Researcher: The site's only histidine sits in a loop between an aspartate and a lysine, on a 2Fe-2S ferredoxin-type domain-containing protein from Geobacillus. The binder is an antibody Fv, numbered sequentially along each chain.

The target sequence is: MQIEQQGKTFTVQRTPGVSLLDTALGQGVLLDHKCKKGTCGRCMVTVLAGAHLLAPKTRREREKTSAPSKRLACQAQMK

The starting Fv is: VH: EVQLVESGGGLIQPGGSLRLSCAASGLTLGIYAISWVRQAPGKGLEWVSVILILGKTYYADSVKGRFTISRDNSKNTLYLQMNSLRAEDTAVYYCARDPYKFDSWGQGTLVTVSS VL: DIQMTQSPSSLSASVGDRVTITCQASQDIRDSLNWYQQKPGKAPKLLIYDADDLATGVPSRFSGSGSGTDFTFTISSLQPEDIATYYCQQLREYPFTFGQGTRLEIK

Here is the predicted structure of the unmutated complex.
């Protein structure tokens, strides 16, 4: 899976049943984050490749963005 | 369960070389980052190095140019090649899982650099 | 590199006391700060991650707070088994620097 945050591109390997944020941090990918509850928006990323590996947007994600490629890393669960 | 086992420590003279190993089980090094952390006797913790899943490396300034981190995914083993050793490199060397939510440390292996 | 400064370097307190240790970062690390406990001859143990999140199995008397550059670790009611050295670590950027440690003793 390829993602972009703040102009930087990262690659993460999927870990089923784990959030995208937890996956990235466990692999040493230092995504910007704060609340981890879907309320602050700081963990927003753009999914460049592998969007099918993520569960559908949560309600909190839909409240923060309508853009199809943008996800809140703390809310996006990996399949 | 995750287990990390360090080996390869010992006594070496200044200027010498030593290679440490960290054998992992219950955790795949191809998808989880593991760091080297050291602690000189009676002193605090010092982060040393990490290798990320695509091969990018980071080092503490105190070891840059002398230490090389690597991994062998087929053996699920992390390595630290230590060259040009100095007395200040004397420490217990731990390998540790990136501790965001999950905490796993090895038992440590002692490196003593002494004339 | 981000410098982490712990205070105090050592501390002596009685069982039941509230204990507070502080950690200051040389630049904004957001919430990317962990607290560890280390007993003699043992590897460190994670107590708190992301400034205020309690690690699995850690007693609720341990807590963390702060954001940005100033962080606090608290033991609400000190127990005899809490004698240890405590470290903070920033995880905002590599290298993941530690504070110098705080040695906690019980009177």
């Amino acid at each position: 899976m390829q993602i972009e945050q703040q102009g930087k591109t990262f690659t993460v390997q999927r870990t089923p049943g784990v959030s995208l944020l937890d996956t990235a941090l466990g692999q040493g990918v230092l995504l910007d984050h704060k609340c981890k509850k879907g309320t602050c928006g700081r963990c927003m990323v753009t999914v460049l490749a592998g969007a099918h590996l993520l569960a559908p947007k949560t309600r909190r994600e839909r409240e923060k963005t309508s853009a199809p490629s943008k996800r809140l890393a703390c809310q996006a669960q990996m399949k | 369960e995750v287990q990390l086992v360090e080996s390869g420590g010992g006594l070496i003279q200044p200027g010498g070389s030593l290679r440490l190993s960290c054998a992992a089980s219950g955790l795949t090094l191809g998808i989880y980052a593991i760091s080297w952390v050291r602690q000189a006797p009676g002193k605090g913790l010092e982060w040393v190095s990490v290798i990320l899943i695509l091969g990018k490396t980071y080092y503490a300034d105190s070891v840059k140019g002398r230490f090389t981190i690597s991994r062998d995914n087929s053996k699920n083993t992390l390595y630290l090649q230590m060259n040009s050793l100095r007395a200040e490199d004397t420490a217990v060397y731990y390998c540790a899982r990136d501790p965001y939510k999950f905490d796993s440390w090895g038992q440590g292996t002692l490196v003593t650099v002494s004339s | 590199d981000i410098q982490m400064t712990q205070s105090p370097s050592s501390l002596s307190a009685s069982v039941g006391d509230r204990v507070t240790i502080t950690c200051q970062a040389s630049q904004d690390i957001r919430d990317s700060l962990n607290w560890y406990q280390q007993k003699p001859g043992k590897a460190p143990k994670l107590l708190i991650y992301d400034a205020d999140d309690l690690a699995t199995g850690v007693p609720s008397r341990f807590s963390g707070s702060g954001s940005g550059t100033d962080f606090t670790f608290t033991i609400s009611s000190l127990q005899p088994e809490d004698i240890a050295t405590y470290y903070c670590q920033q995880l905002r950027e590599y290298p993941f620097t530690f504070g110098q440690g705080t040695r906690l003793e019980i009177k």

Modeller: The structures are computed, so every effect on binding is a prediction rather than a measurement. Each variant is compared with the parent, the best design so far. Binder residues carry a heavy-chain or light-chain label; the others belong to the target.

Researcher: Heavy-chain Leu52 in CDR-H2 packs on Gly28, while heavy-chain Tyr32 and Asp98 only graze the target around Gly26. What does heavy-chain Y32D/L52F/D98S do?

Modeller: It ranks about level with the parent, which stays. The phenylalanine covers Gly26 through Gly28, but the pose shifts and CDR-H1 loses its backbone hydrogen bonds to Gly26 and Gln27. Gains and losses may cancel.

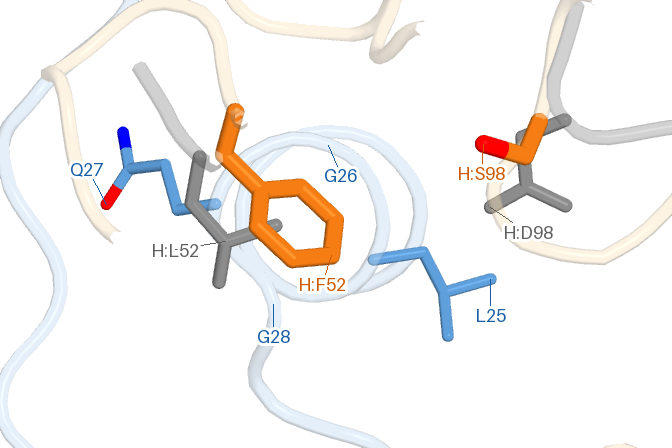
Heavy-chain L52F/D98S near target Leu25 to Gly28, with the old binder laid onto the new pose, old side chains gray, new ones orange and target residues blue. In every panel, a dashed line is a polar contact in that particular model; the discussion ignores those that don't recur across predictions.

Researcher: Next is heavy-chain I31L/Y100N with light-chain D50Q. The isoleucine contacts Gln13 and Gln27. The CDR-H3 tyrosine hydrogen-bonds to Asp22 and packs on Leu25 and Lys36. The aspartate bonds to His33 and salt-bridges Lys36.

Modeller: Together they are predicted to be harmless, but the parent stays. The leucine and asparagine contribute little contact. In a shifted pose, the glutamine hydrogen-bonds to His33 and Lys34, and heavy-chain Ile53 bonds to the Gly26 backbone, perhaps compensating.

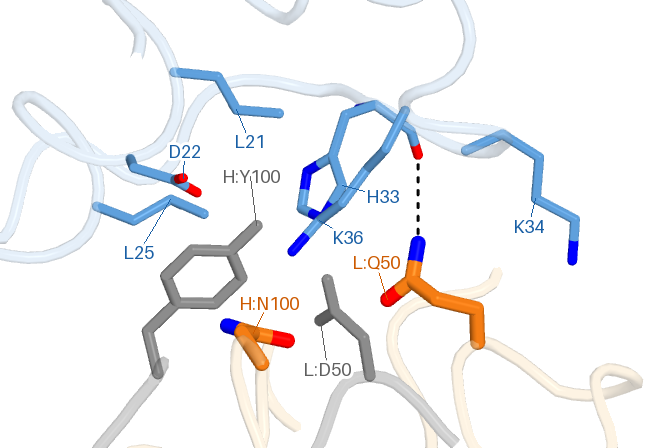
Heavy-chain Y100N and light-chain D50Q near target Asp22, Leu25, His33, Lys34 and Lys36.

Researcher: And heavy-chain Y100G alone, removing that ring from Asp22, Leu25 and Lys36?

Modeller: Predicted affinity decreases sharply, and no reliable pose emerges. This parent seems to need a side chain there, though the asparagine variant suggests it need not always be aromatic.

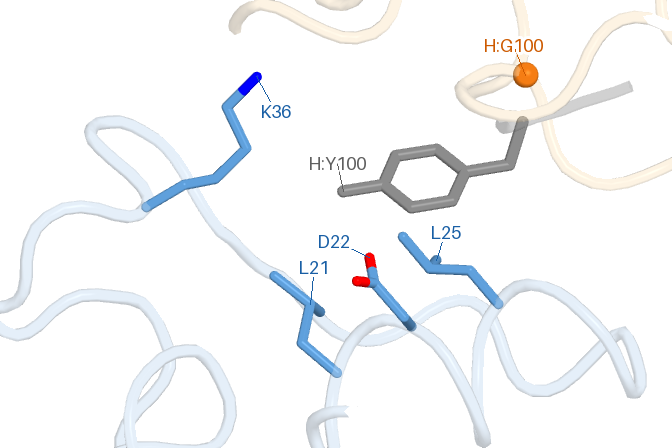
Heavy-chain Y100G with target Asp22, Leu25 and Lys36.

Researcher: Light-chain Ser32 in CDR-L1 just brushes His33. What about S32L?

Modeller: That ranks far lower, without a trustworthy model of the complex. Leucine may be hard to accommodate in this parent, but the serine's faint contact doesn't explain the result.

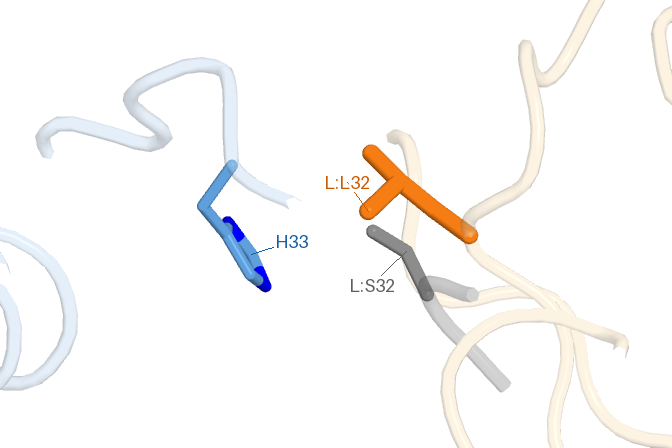
Light-chain S32L beside target His33.

Researcher: Light-chain Tyr94 in CDR-L3 hydrogen-bonds to the Gly28 backbone and rests on Leu30. How does Y94G fare?

Modeller: It is expected to reduce affinity greatly, and its placement becomes uncertain. Glycine offers neither a hydroxyl for the backbone nor a ring to cover the leucine, so an anchor is probably lost.

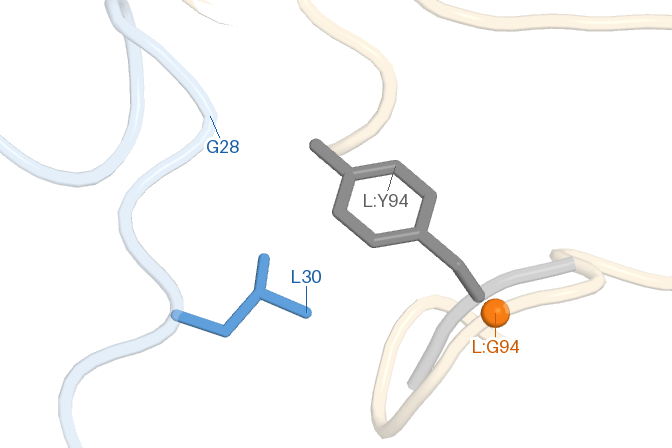
Light-chain Y94G laid onto the parent's pose, with target Gly28 and Leu30.

Researcher: Take heavy-chain D98L/P99R with light-chain F96L. In CDR-H3, the aspartate skims Leu25, Gly26 and Gly28, and the proline has no stable contact. The phenylalanine packs on Leu30.

Modeller: Predicted affinity increases, and this becomes the parent. The arginine packs on Gly26, heavy-chain Leu98 makes no lasting contact, and light-chain Leu96 only grazes Leu30. Removing a charge beside an uncharged patch could help, but this comparison can't assign credit.

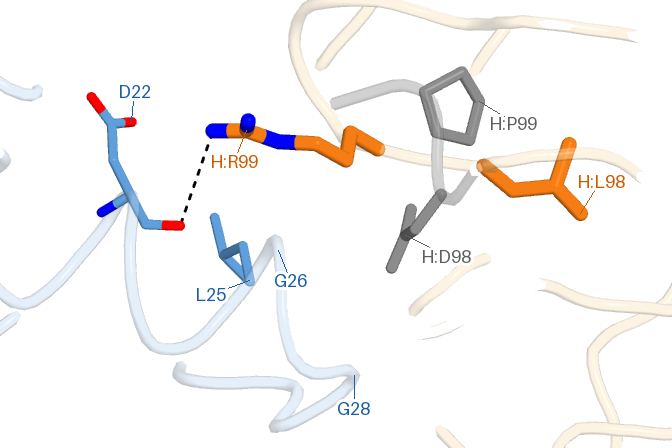
Heavy-chain D98L/P99R near target Asp22, Leu25, Gly26 and Gly28.

Researcher: Now heavy-chain R99P/Y100G with light-chain L96F. The arginine lies on Gly26, the tyrosine on Asp22, Leu25 and Lys36, and the leucine is marginal at Leu30.

Modeller: Predicted affinity is about unchanged, so the parent stays. The proline packs on Gly28 and Leu30, and the phenylalanine returns to Leu30. This variant differs from the earlier Y100G variant only by heavy-chain D98L, so that leucine apparently makes losing the tyrosine tolerable.

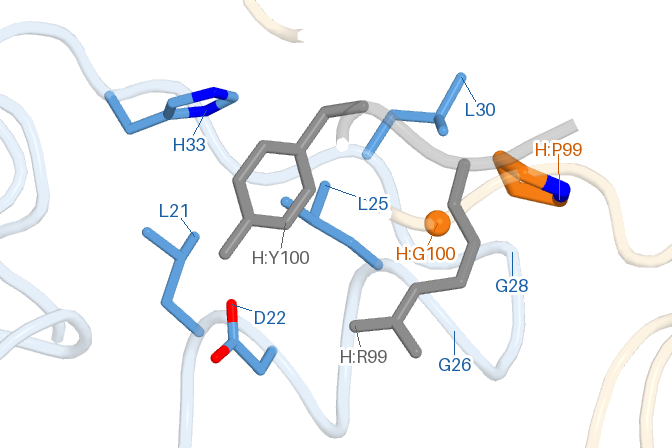
Heavy-chain R99P/Y100G near target Asp22, Leu25, Gly26, Gly28 and Leu30.

Researcher: Heavy-chain Ile53 in CDR-H2 packs on Gln13 and Gln27. What happens with I53V?

Modeller: The substitution is predicted to be helpful and is carried forward. Valine still packs on Gln27 and adds a backbone-to-backbone hydrogen bond with it, while heavy-chain Leu54 reaches Val12 and Gln13. A shorter side chain probably lets the loop settle closer.

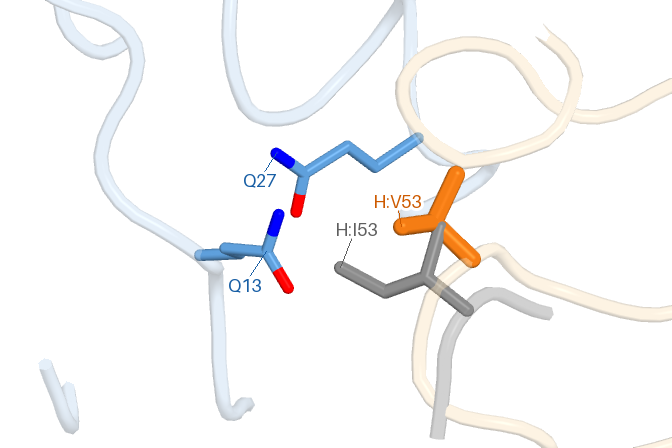
Heavy-chain I53V with target Gln13 and Gln27.

Researcher: Consider heavy-chain A33S/V53I with light-chain D50L. The CDR-H1 alanine bonds to the Gly26 backbone and packs on Gln27, the valine holds Gln27, and the aspartate engages His33 and Lys36.

Modeller: The variant ranks far below the parent and yields no dependable pose. It reverses the valine gain and puts a nonpolar side chain against polar partners. Either could matter, as could the serine.

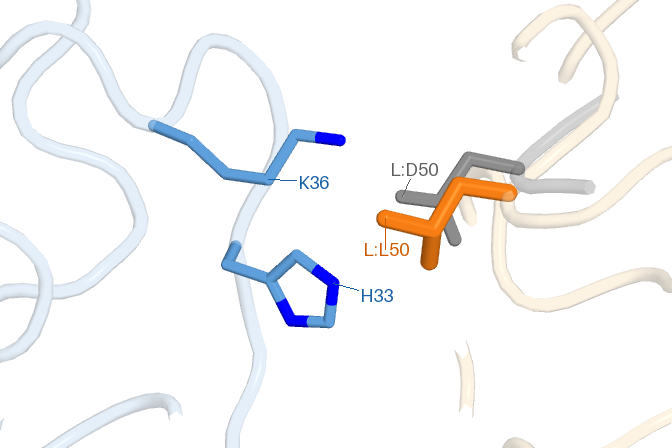
Light-chain D50L beside target His33 and Lys36.

Researcher: What of heavy-chain A33I with light-chain Y49Q/R92L? The alanine sits on Gly26 and Gln27, the framework tyrosine brushes Lys36, and the CDR-L3 arginine now hydrogen-bonds to Gln6.

Modeller: This set is expected to reduce affinity. The isoleucine keeps the Gly26 bond and reaches Gly28, and the glutamine still brushes Lys36. However, the Gln6 bond disappears, as does heavy-chain Val53's bond to Gln27. Extra bulk may displace CDR-H2, though no substitution is isolated.

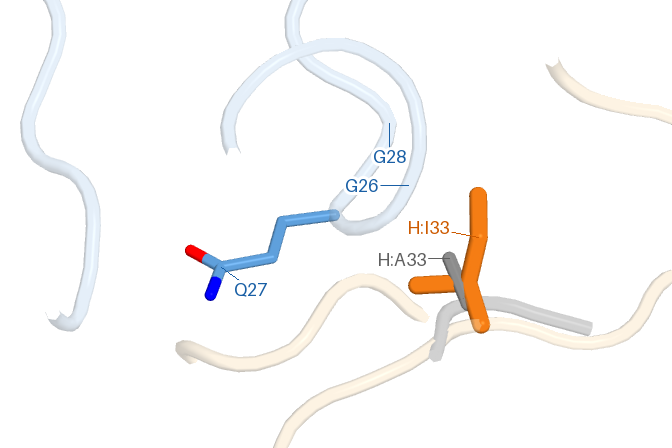
Heavy-chain A33I against target Gly26, Gln27 and Gly28.

Researcher: Then heavy-chain Y100W with light-chain R30Y/Y94V. The heavy-chain tyrosine contacts Asp22, Leu25 and Lys36. The arginine salt-bridges target Asp32 but lies near Arg42, and the light-chain tyrosine holds Gly28 and Leu30.

Modeller: They are predicted to be very harmful, leaving no convincing pose. The salt-bridging charge and both original hydroxyls go at once. Losing light-chain Tyr94 is a plausible contributor, given the glycine result there.

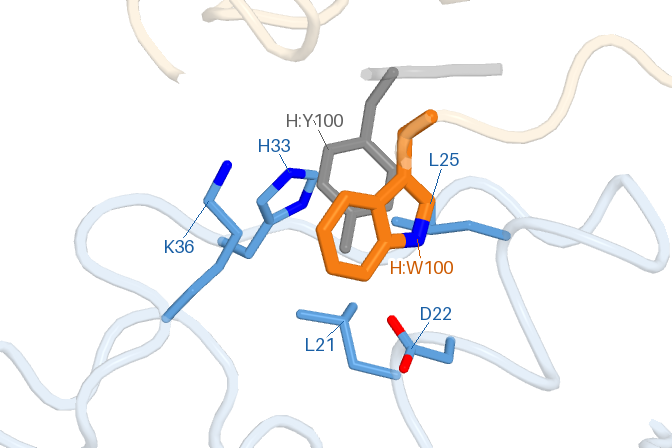
Heavy-chain Y100W near target Asp22, Leu25, His33 and Lys36.

Researcher: Light-chain Asp50 in CDR-L2 packs on and hydrogen-bonds to His33, and salt-bridges Lys36. What does D50N alone do?

Modeller: Predicted affinity decreases. Asparagine has nearly the same shape and keeps the His33 bond, but loses the packing and the salt bridge. The charge probably matters in this pose; the earlier glutamine was tolerated alongside other substitutions and a shifted pose.

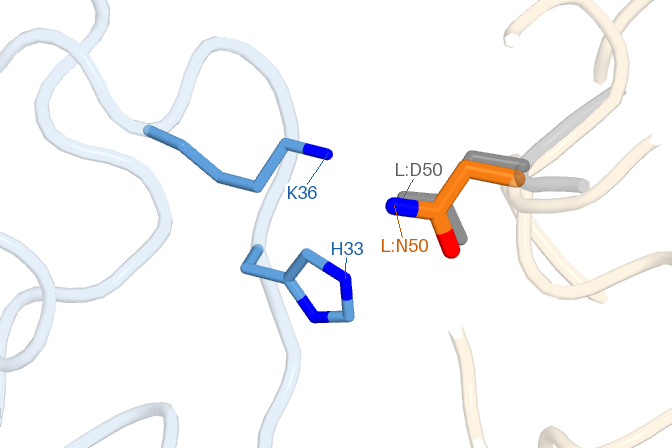
Light-chain D50N with target His33 and Lys36.

Researcher: Heavy-chain Leu54 lies along Thr11, Val12 and Gln13. And L54I?

Modeller: It ranks higher and becomes the parent. Isoleucine packs only on Thr11, in a target strand, so the contacts don't explain the gain. Branching near the backbone might steady CDR-H2.

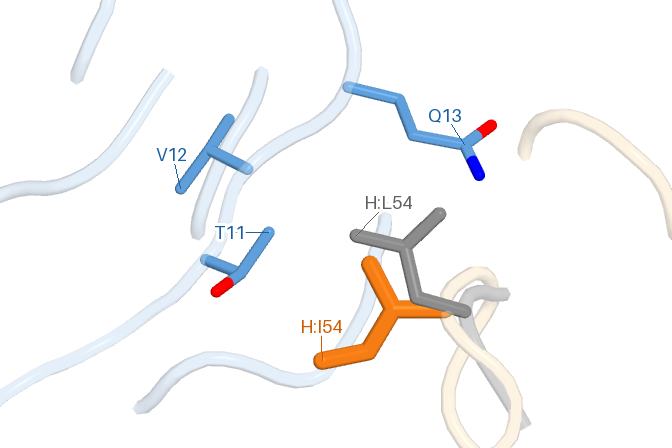
Heavy-chain L54I beside target Thr11, Val12 and Gln13.

Researcher: Light-chain Tyr94 still bonds to Gly28 and packs on Leu30. What about Y94F?

Modeller: Dropping the hydroxyl is predicted to be harmful. The ring stays on Leu30, but the Gly28 bond is gone, along with heavy-chain Val53's bond to Gln27. Packing alone seems insufficient here.

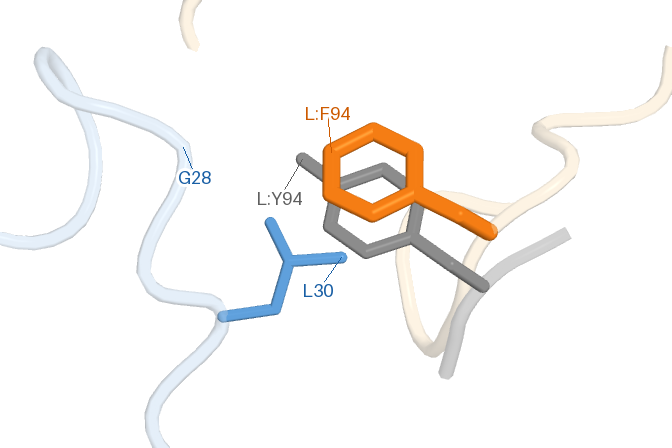
Light-chain Y94F with target Gly28 and Leu30.

Researcher: Next, heavy-chain Y32N with light-chain D31E/S32L. The tyrosine now packs on Gly26, the aspartate packs on Lys34 and salt-bridges Arg42, and the serine has no stable contact.

Modeller: The combination is expected to enhance affinity, and it is the new parent. The glutamate keeps both of the aspartate's contacts, the leucine packs on His33, and the asparagine only grazes Gly26. S32L alone ranked far lower in the starting design, so its effect apparently depends on the surrounding substitutions.

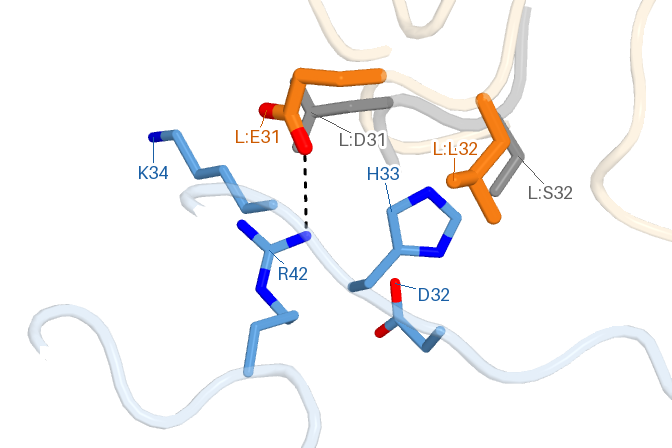
Light-chain D31E/S32L near target Asp32, His33, Lys34 and Arg42.

Researcher: How about heavy-chain N32Y/A33I with light-chain Y94F? The asparagine skims Gly26, the alanine holds Gly26 and Gln27, and the tyrosine holds Gly28 and Leu30.

Modeller: Predicted affinity decreases steeply. All the new side chains pack on the stretch from Gly26 to Leu30, yet the hydroxyl's bond to Gly28 and heavy-chain Val53's bond to Gln27 are lost. As with Y94F alone, packing doesn't seem to replace them.

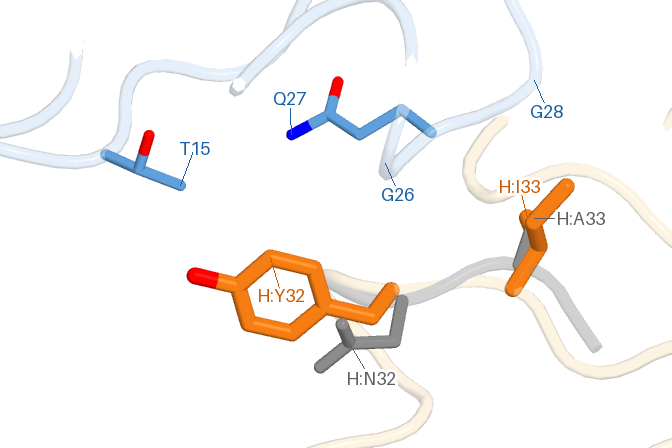
Heavy-chain N32Y/A33I near target Thr15, Gly26, Gln27 and Gly28.

Researcher: Heavy-chain Ile54 touches just Thr11. What does I54Y do?

Modeller: It ranks about the same, and the parent is kept. Tyrosine spans Thr11 through Gln13 and hydrogen-bonds to Gln13, but heavy-chain Val53 loses its Gln13 packing and its Gln27 bond. That looks like an even trade.

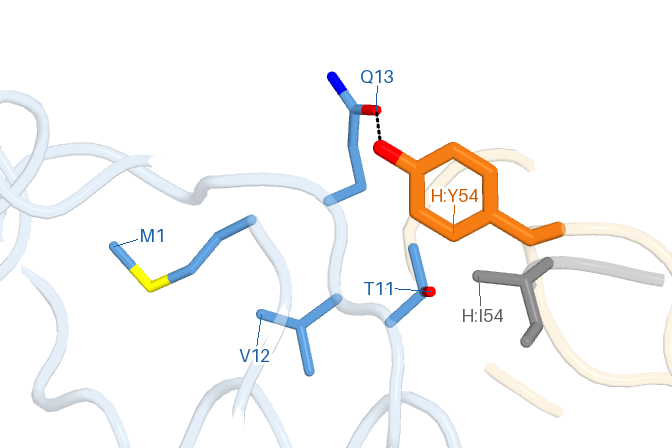
Heavy-chain I54Y beside target Thr11, Val12 and Gln13.

Researcher: Which design is best overall?

Modeller: The current parent, carrying heavy-chain Y32N/I53V/L54I/D98L/P99R and light-chain D31E/S32L/F96L. It ranks far higher than the start, and its interface is predicted with confidence.

Its sequence is: VH: EVQLVESGGGLIQPGGSLRLSCAASGLTLGINAISWVRQAPGKGLEWVSVILVIGKTYYADSVKGRFTISRDNSKNTLYLQMNSLRAEDTAVYYCARLRYKFDSWGQGTLVTVSS VL: DIQMTQSPSSLSASVGDRVTITCQASQDIRELLNWYQQKPGKAPKLLIYDADDLATGVPSRFSGSGSGTDFTFTISSLQPEDIATYYCQQLREYPLTFGQGTRLEIK

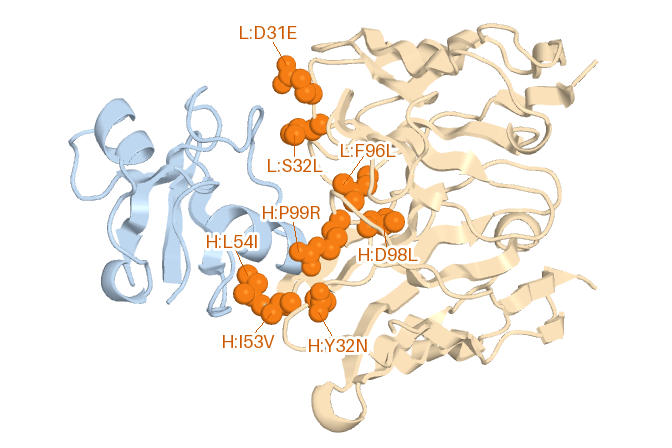
The final complex, with the target pale blue, the binder pale orange and side chains that differ from the start as orange spheres.

Researcher: So what does this target want from a binder?

Modeller: The predictions favor close backbone pairing with Gly26 and Gln27, through a small heavy-chain Ala33 and a compact heavy-chain Val53, with heavy-chain Ile54 on Thr11. They favor tyrosine at light-chain 94, its ring on Leu30 and its hydroxyl bonded to Gly28. Heavy-chain Tyr100 suits Asp22, Leu25 and Lys36, although it is dispensable in some backgrounds, and leucine appears preferable to aspartate at heavy-chain 98.

Around His33, they favor complementary charges: light-chain Asp50 and Asp53 toward Lys36, light-chain Glu31 toward Arg42, and light-chain Arg30 toward Asp32. Of these, only light-chain Asp50 is changed in isolation. Light-chain Leu32 can cover the histidine in the right context.

The predictions argue against removing the light-chain Tyr94 hydroxyl, neutralizing light-chain Asp50 on its own, or adding bulk that costs the backbone hydrogen bonds around Gly26 and Gln27.